# Side-chain preferences at a binding site on RecX

The target was the regulatory protein RecX from Vibrionaceae, or possibly one domain of it. RecX proteins modulate the recombinase RecA.

Target sequence: MPKYNESQIKLRIERVLQRYPTSTSQDVRQRLMLTVKPSYLYSYFVPFYESGRIDDRADIQRAIRAMMKEHLGFSVIAQKLASGRYNFLQVEQALRLLQAEFDHVAQTKRCKVARFGSERPIDEHHQSQVVMYLQKKGHRLTDIWSVLRDERFEF

The site was mostly helical. It ran from a patch around target Phe88, Glu92 and Leu95, past Ser75 and Gln135, to Leu141, Trp145 and Glu124. The starting design was a 69-residue minibinder with two helices joined by a short loop.

Starting binder: MEFFSSTFLILLFAFKDELEFLSRLIRIFRRRGGPGSPYIIEDLKEDIKDLKKELRKFLRYFRRRFRRR

Co-folded model of the target and the binder:
């Protein structure tokens, strides 16, 4: 694969978008067969993100739906979308809309019930395992305590 | 100080880990930020504030159980 300088890469992105006007970020990367360095890739795509020439909205919504079905917490959803493989301006817009409707306690409870069932933790050890799992899924400790207090085991 | 249960230590580390994760996430939005990032950052800062309040309650609870110095 020949190496390209910055202006050559931008010109190639422009040519892909002229031929395929509805490309996603993934489409452009595949069509150019670029070696991925996320920081370099982001800077080359920024003018096209700002002009709206690259549209990731469908891919972003698909990812959000999948992560909501996995019962992930908002912060992990945000982290995965902010990985740099999407139009970051569209990520910000999607996250603001999700943030406005996101029920943190309900999502935490769905995650807890799906993995551990409705039963209360048997002891302190089991409770700490539940807490660690939910935290790794992106749920806030404040919401985790709210869910566990309703199903109650005291410390 | 006195003995702390393994559960106390696990939860203390969980508070620490969550604070570190939220701080890293804020840095991502600051570095890449467009016009929507300040709103997301402010929400994450509020989560940190709430987490710190919960940590203080947690520490007060355990200090009362093991007598204060």
């Amino acid at each position: 694969m020949p190496k390209y300088n910055e202006s050559q890469i931008k010109l190639r992105i422009e040519r892909v978008l002229q031929r395929y006007p509805t490309s996603t970020s993934q489409d452009v990367r595949q069509r150019l067969m670029l070696t991925v360095k996320p920081s370099y890739l982001y800077s080359y795509f920024v003018p096209f993100y700002e002009s709206g020439r690259i549209d990731d909205r469908a891919d972003i919504q698909r990812a959000i739906r999948a992560m909501m079905k996995e019962h992930l917490g908002f912060s992990v959803i945000a982290q995965k979308l902010a990985s740099g493989r999407y139009n970051f301006l569209q990520v910000e817009q999607a996250l603001r809309l999700l943030q406005a409707e996101f029920d943190h306690v309900a999502q935490t409870k769905r995650c807890k019930v799906a993995r551990f069932g409705s039963e209360r933790p048997i002891d302190e050890h089991h409770q700490s395992q539940v807490v660690m799992y939910l935290q790794k899924k992106g749920h806030r400790l404040t919401d985790i305590w709210s869910v566990l207090r309703d199903e109650r085991f005291e410390f | 100080m006195e003995f702390f249960s393994s559960t106390f230590l696990i939860l203390l580390f969980a508070f620490k880990d969550e604070l570190e994760f939220l701080s890293r996430l804020i840095r991502i939005f600051r570095r890449r930020g467009g016009p929507g990032s300040p709103y997301i950052i402010e929400d994450l800062k509020e989560d940190i504030k709430d987490l710190k309040k919960e940590l203080r309650k947690f520490l007060r609870y355990f200090r009362r159980r093991f007598r204060r110095r």

All structures and effects on binding were estimated by modelling and remain untested by experiment. Each design was built on the best one so far, termed the baseline, and compared with it. Every substitution lies in the binder.

## The loop and the helical faces

Compared with the starting design, the binder carrying Gly33→Ala/Glu54→Leu showed a gain in predicted affinity. In the second helix, Glu54 had rested against target Thr142 alone, whereas leucine also reached Leu141 and Trp145, a nonpolar surface that plausibly suited it better. Ala33, in the loop, only grazed target Phe88, and nearby hydrogen bonds to target Glu92 were lost in this model. The leucine offered the likelier explanation, although neither substitution was tested alone. Both entered the baseline.

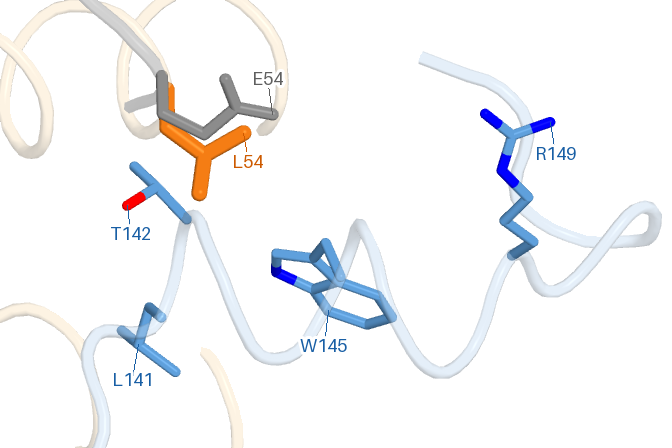
Glu54→Leu beside target Leu141, Thr142 and Trp145, with the old side chain in gray, the new one in orange and target residues in blue. Dashes in these pictures mark polar contacts in a single prediction; only those that persist from model to model count as bonds in the text.

Ile10→Ser had essentially no effect on predicted engagement of the target. Isoleucine, in the first helix, had lain against target Ser128 and Met132, while serine hardly reached Ser128. That packing apparently contributed little, and the baseline was kept.

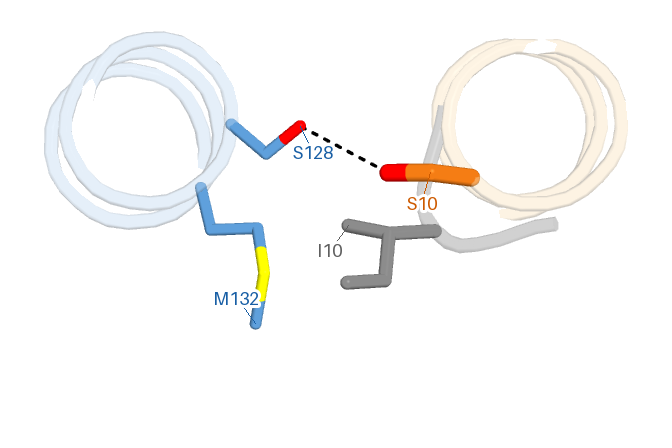
Ile10→Ser with target Ser128 and Met132.

The pair Phe29→Tyr/Leu54→Glu was predicted to fall far short of the baseline. Tyrosine kept the contacts of Phe29 with target Ala78, Ala82, Phe88 and Leu95, and added a hydrogen bond to the Ala78 backbone. Glu54 still touched target Thr142 and Trp145 but gave up Leu141. Both substitutions brought polar groups onto largely nonpolar surfaces, where shedding water may have cost more than the new bond repaid. Their shares of the loss could not be separated.

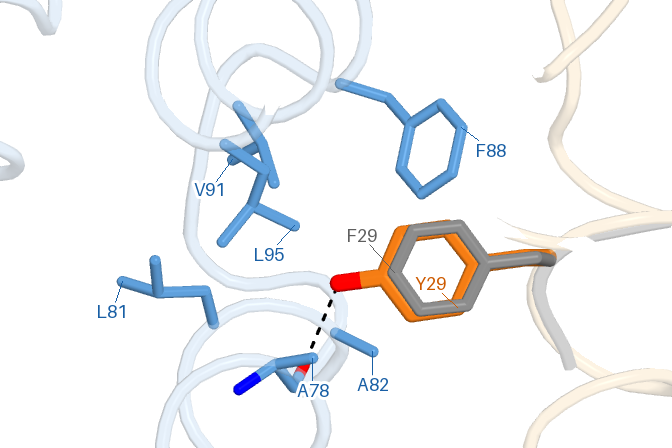
Phe29→Tyr among target Ala78, Ala82, Phe88 and Leu95.

## The centre of the interface

Relative to the baseline, the binder carrying Leu25→Tyr showed a large loss of predicted affinity. Leucine had fitted against target Ser75, Ala78 and Gln79, but the tyrosine variant could not be placed on the target with confidence. The longer, rigid side chain may have been too bulky, though no reliable contacts were available to show this.

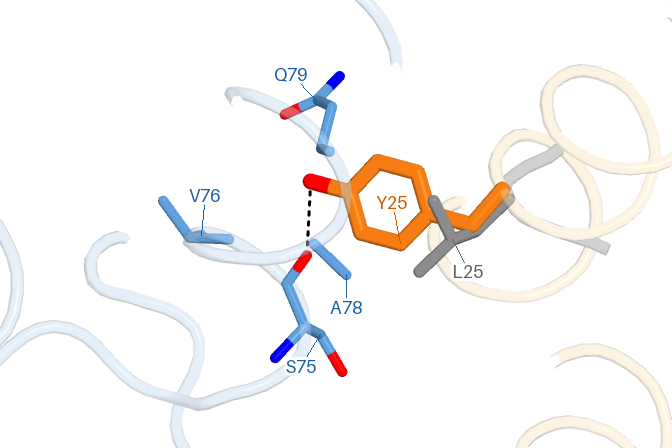
Leu25→Tyr near target Ser75, Ala78 and Gln79.

The predicted outcome of Phe21→Arg was improved engagement. Phenylalanine, in the first helix, had lain against target Ser75, Val76 and Gln79. Arginine retained the packing on Ser75 and Val76 and formed hydrogen bonds to Ser75 and the backbone of Gln135. Binder Ala14 and Glu18 exchanged their own hydrogen bonds to Gln135 for packing contacts. A long side chain with a hydrogen-bonding tip seemed to suit this partly polar surface better than an aromatic ring, and Arg21 joined the baseline.

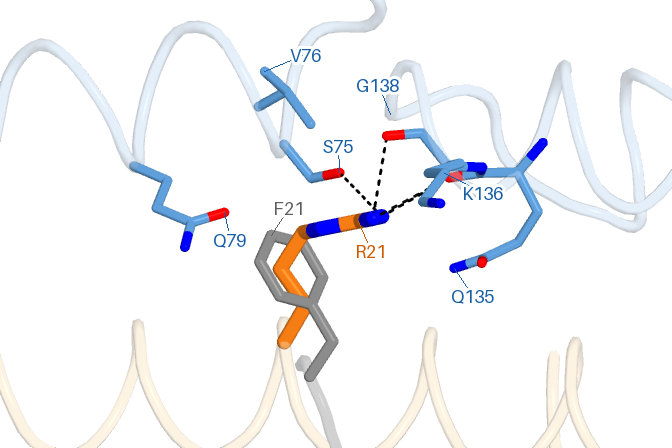
Phe21→Arg with target Ser75, Val76, Gln79 and Gln135.

Leu51→Phe was predicted to match this new baseline. Either side chain packed from the second helix onto target Leu141, although with phenylalanine binder Ala14 lost its contact with that residue. The extra bulk brought no new partner, and leucine was retained.

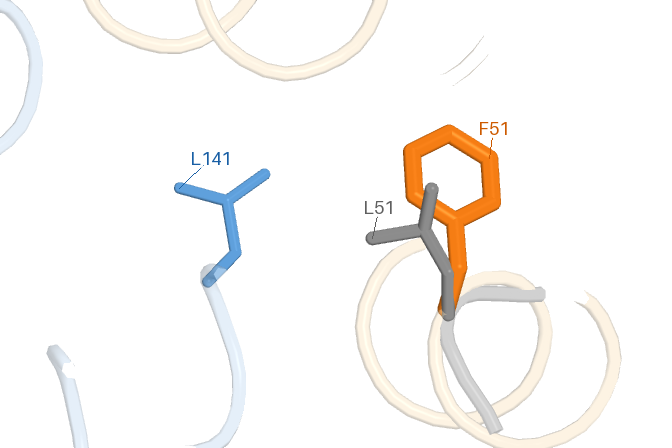
Leu51→Phe against target Leu141.

## The two ends of the interface

The binder carrying Arg32→Met had lower predicted affinity than the baseline. At the end of the first helix, arginine had packed against target Tyr42 and Phe88 and donated a hydrogen bond to the Ala82 backbone. Methionine preserved only the packing, while a salt bridge appeared elsewhere, between binder Asp17 and target Lys136. A wholly nonpolar side chain may have been poorly suited to this edge of the site.

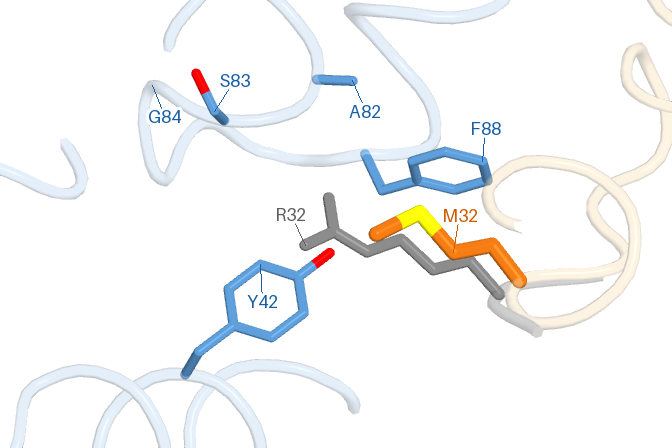
Arg32→Met beside target Tyr42, Ala82 and Phe88.

Thr7→Ile/Tyr39→Glu left computed engagement about where it was. Isoleucine added target His125 to the Glu124 contact made by threonine. Tyr39 had lain against target Arg96, which glutamate scarcely touched despite its complementary charge. The effects may have been small or may have cancelled, and neither substitution was kept.

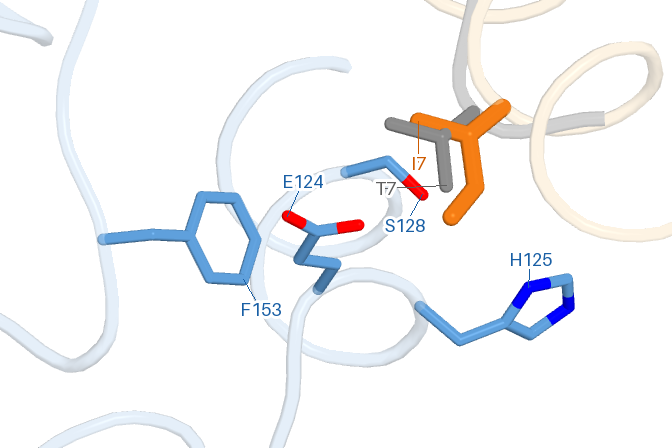
Thr7→Ile near target Glu124 and His125.

Ser37→Ala was likewise expected to perform on a par with the baseline. In the baseline model, Ser37, near the start of the second helix, bonded to target Glu92 through both backbone and side chain. Alanine made only marginal contact, while binder Arg32 gained a hydrogen bond to target Tyr42. The serine's bonds thus appeared dispensable or readily compensated.

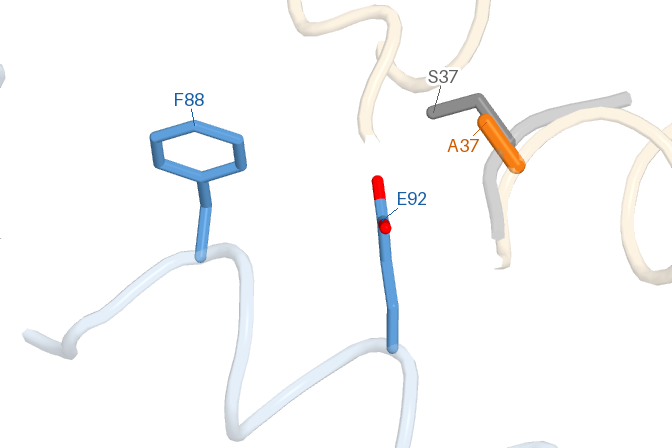
Ser37→Ala with target Phe88 and Glu92.

## The first helix at target Gln135 and Leu141

Against the baseline, the binder carrying Ala14→His showed a steep drop in predicted affinity. Alanine had sat against target Gln135 and Leu141. Histidine also reached Val131 and Met132 and hydrogen-bonded to Gln135, but the binder shifted on the target. Binder Ile10 lost target Met132, and Leu11 lost Ser128 and Val131. The ring probably did not fit the available space, so that its own contacts came at its neighbours' expense.

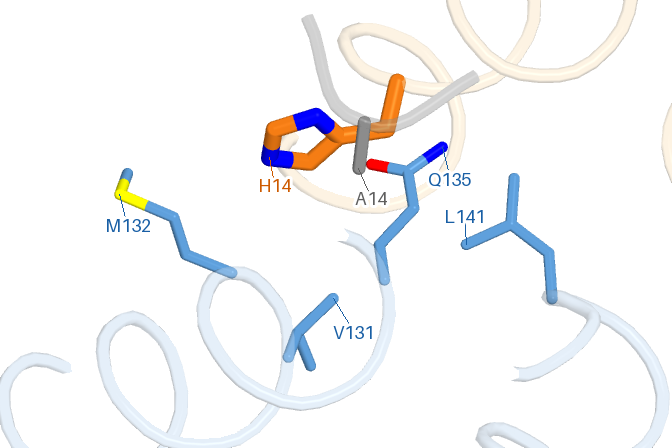
Ala14→His among target Val131, Met132, Gln135 and Leu141.

The computed result of Glu18→Asp/Phe62→Met was weaker engagement. Glutamate had packed against target Gln135, Arg140 and Leu141 and accepted a hydrogen bond from the Leu141 backbone. Aspartate, one methylene shorter, kept only Gln135. Neither residue at binder position 62 touched the target consistently, so lost reach at position 18 was the more plausible cause, although an indirect effect of Met62 could not be excluded.

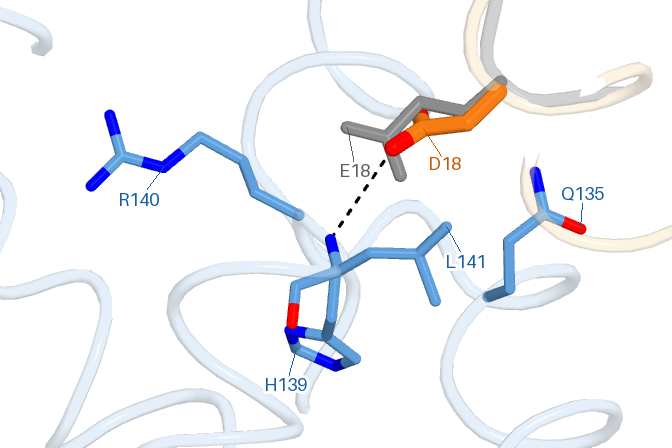
Glu18→Asp with target Gln135, Arg140 and Leu141.

Thr7→Asp/Ala14→Gly was predicted to underperform the baseline. Aspartate replaced packing on target Glu124 with a hydrogen bond to His125. Glycine formed a backbone hydrogen bond to target Gln135 but lost alanine's packing on Gln135 and Leu141, and binder Leu11 parted from target Trp145. Removing the methyl group may have loosened both interface and helix, while the new acid may have been disfavoured near Glu124. The comparison did not distinguish these possibilities.

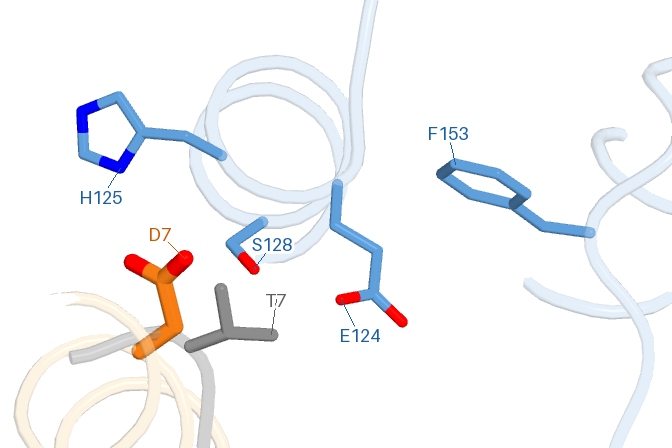
Thr7→Asp near target Glu124 and His125.

## The patch around target Glu92

The binder carrying Ile40→Asn showed a loss of predicted affinity relative to the baseline. Isoleucine, early in the second helix, had packed against target Glu92 and Arg96, whereas asparagine made no lasting contact. Binder Pro38 and Tyr39 gained contacts with this patch, but the backbone hydrogen bonds from Gly34, Gly36 and Ser37 to Glu92 disappeared. A nonpolar side chain at position 40 seemed to help seat this end of the binder.

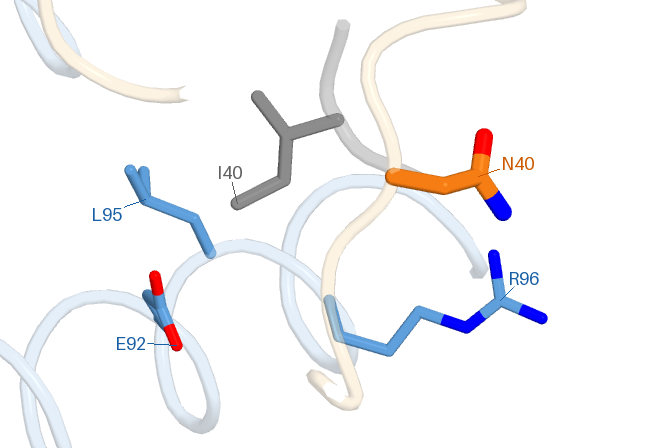
Ile40→Asn facing target Glu92, Leu95 and Arg96.

Ile40→Leu produced no appreciable change in modelled engagement. Leucine kept target Glu92 and Arg96 and added Leu95, while binder Phe29 lost its contact with Glu92. Together with the asparagine result, this suggested that nonpolar character mattered more than branching. Isoleucine remained in the baseline.

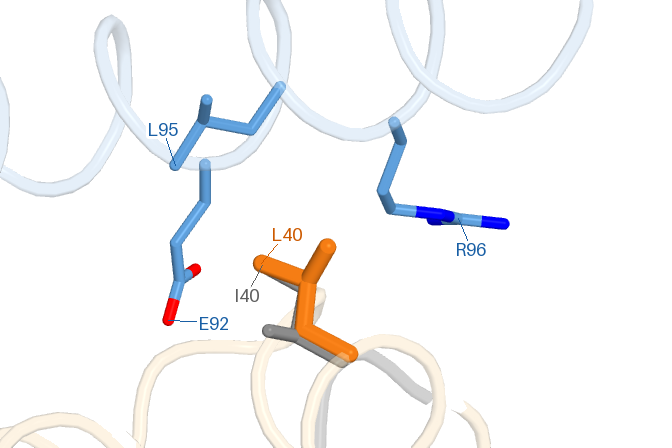
Ile40→Leu facing target Glu92, Leu95 and Arg96.

Asp43→Gly was predicted to hold level with the baseline. Aspartate had packed against and hydrogen-bonded to target Gln99, which glycine barely approached. Contacts from binder Phe29 and Gly34 to target Glu92 also lapsed. The Gln99 bond may have been worth little because water could replace it, and the substitution was not adopted.

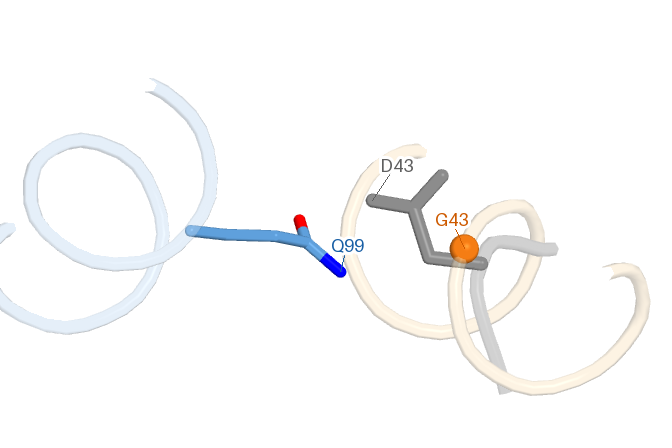
Asp43→Gly opposite target Gln99.

The binder carrying Phe13→Tyr/Arg32→Gln showed about the same predicted affinity as the baseline. Phe13 had only brushed target Met132, and tyrosine made no steady contact. Glutamine kept target Phe88 but lost Tyr42 and the Ala82 hydrogen bond, while binder Tyr61 gained a bond to target Glu124. Loss of the Ala82 bond therefore did not readily explain the earlier methionine result. Polarity at position 32 may have sufficed, although compensation by Tyr13 remained possible.

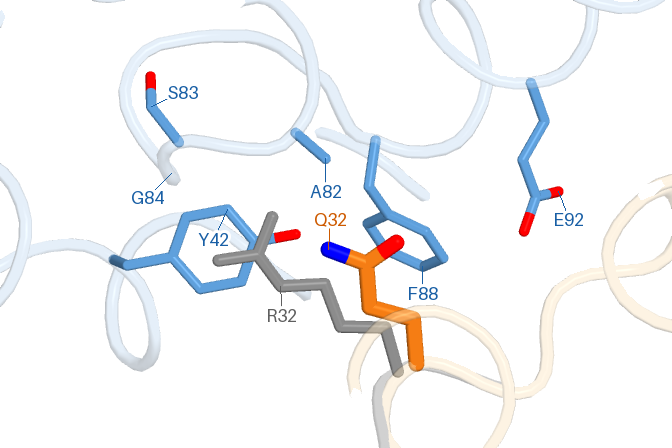
Arg32→Gln beside target Tyr42, Ala82 and Phe88.

## The interface as a whole

The best design carried Phe21→Arg/Gly33→Ala/Glu54→Leu. It was predicted to bind far better than the starting design, and its interface was modelled with confidence.

Final binder: MEFFSSTFLILLFAFKDELERLSRLIRIFRRRAGPGSPYIIEDLKEDIKDLKKLLRKFLRYFRRRFRRR

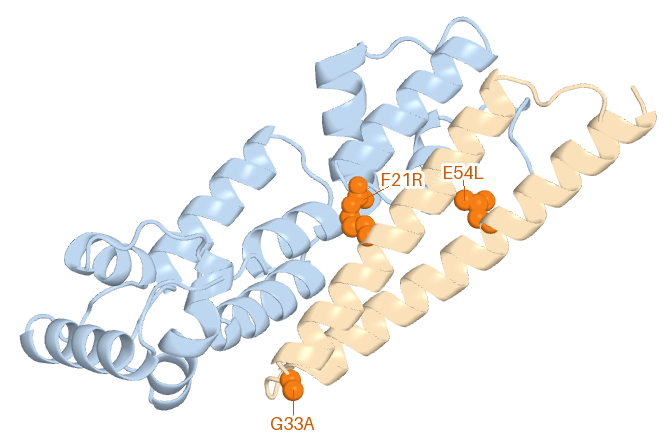
The final complex, with the target in pale blue, the binder in pale orange and side chains that differ from the start as orange spheres.

The predictions favoured a binder that matched the mixed chemistry of this site. Arginine at position 21 linked target Ser75 to the Gln135 backbone, and glutamate at 18 had the length to reach the Leu141 backbone. Nonpolar packing came from Leu54 on target Leu141 and Trp145, Phe29 on Phe88 and Leu95, and isoleucine or leucine at 40. Close fit appeared to call for alanine at 14 and leucine at 25, and a polar residue seemed preferable at 32. The evidence for positions 18, 29 and 54 came only from paired substitutions. Positions 10, 37, 43 and 51 tolerated the replacements tried.

The predictions argued most strongly against bulky rings at 14 or 25 and against making 29 and 54 more polar together. They also disfavoured asparagine at 40, methionine at 32, and the designs with aspartate at 18 or glycine at 14. An added hydrogen bond was no assurance of better predicted binding when the surrounding packing was disturbed.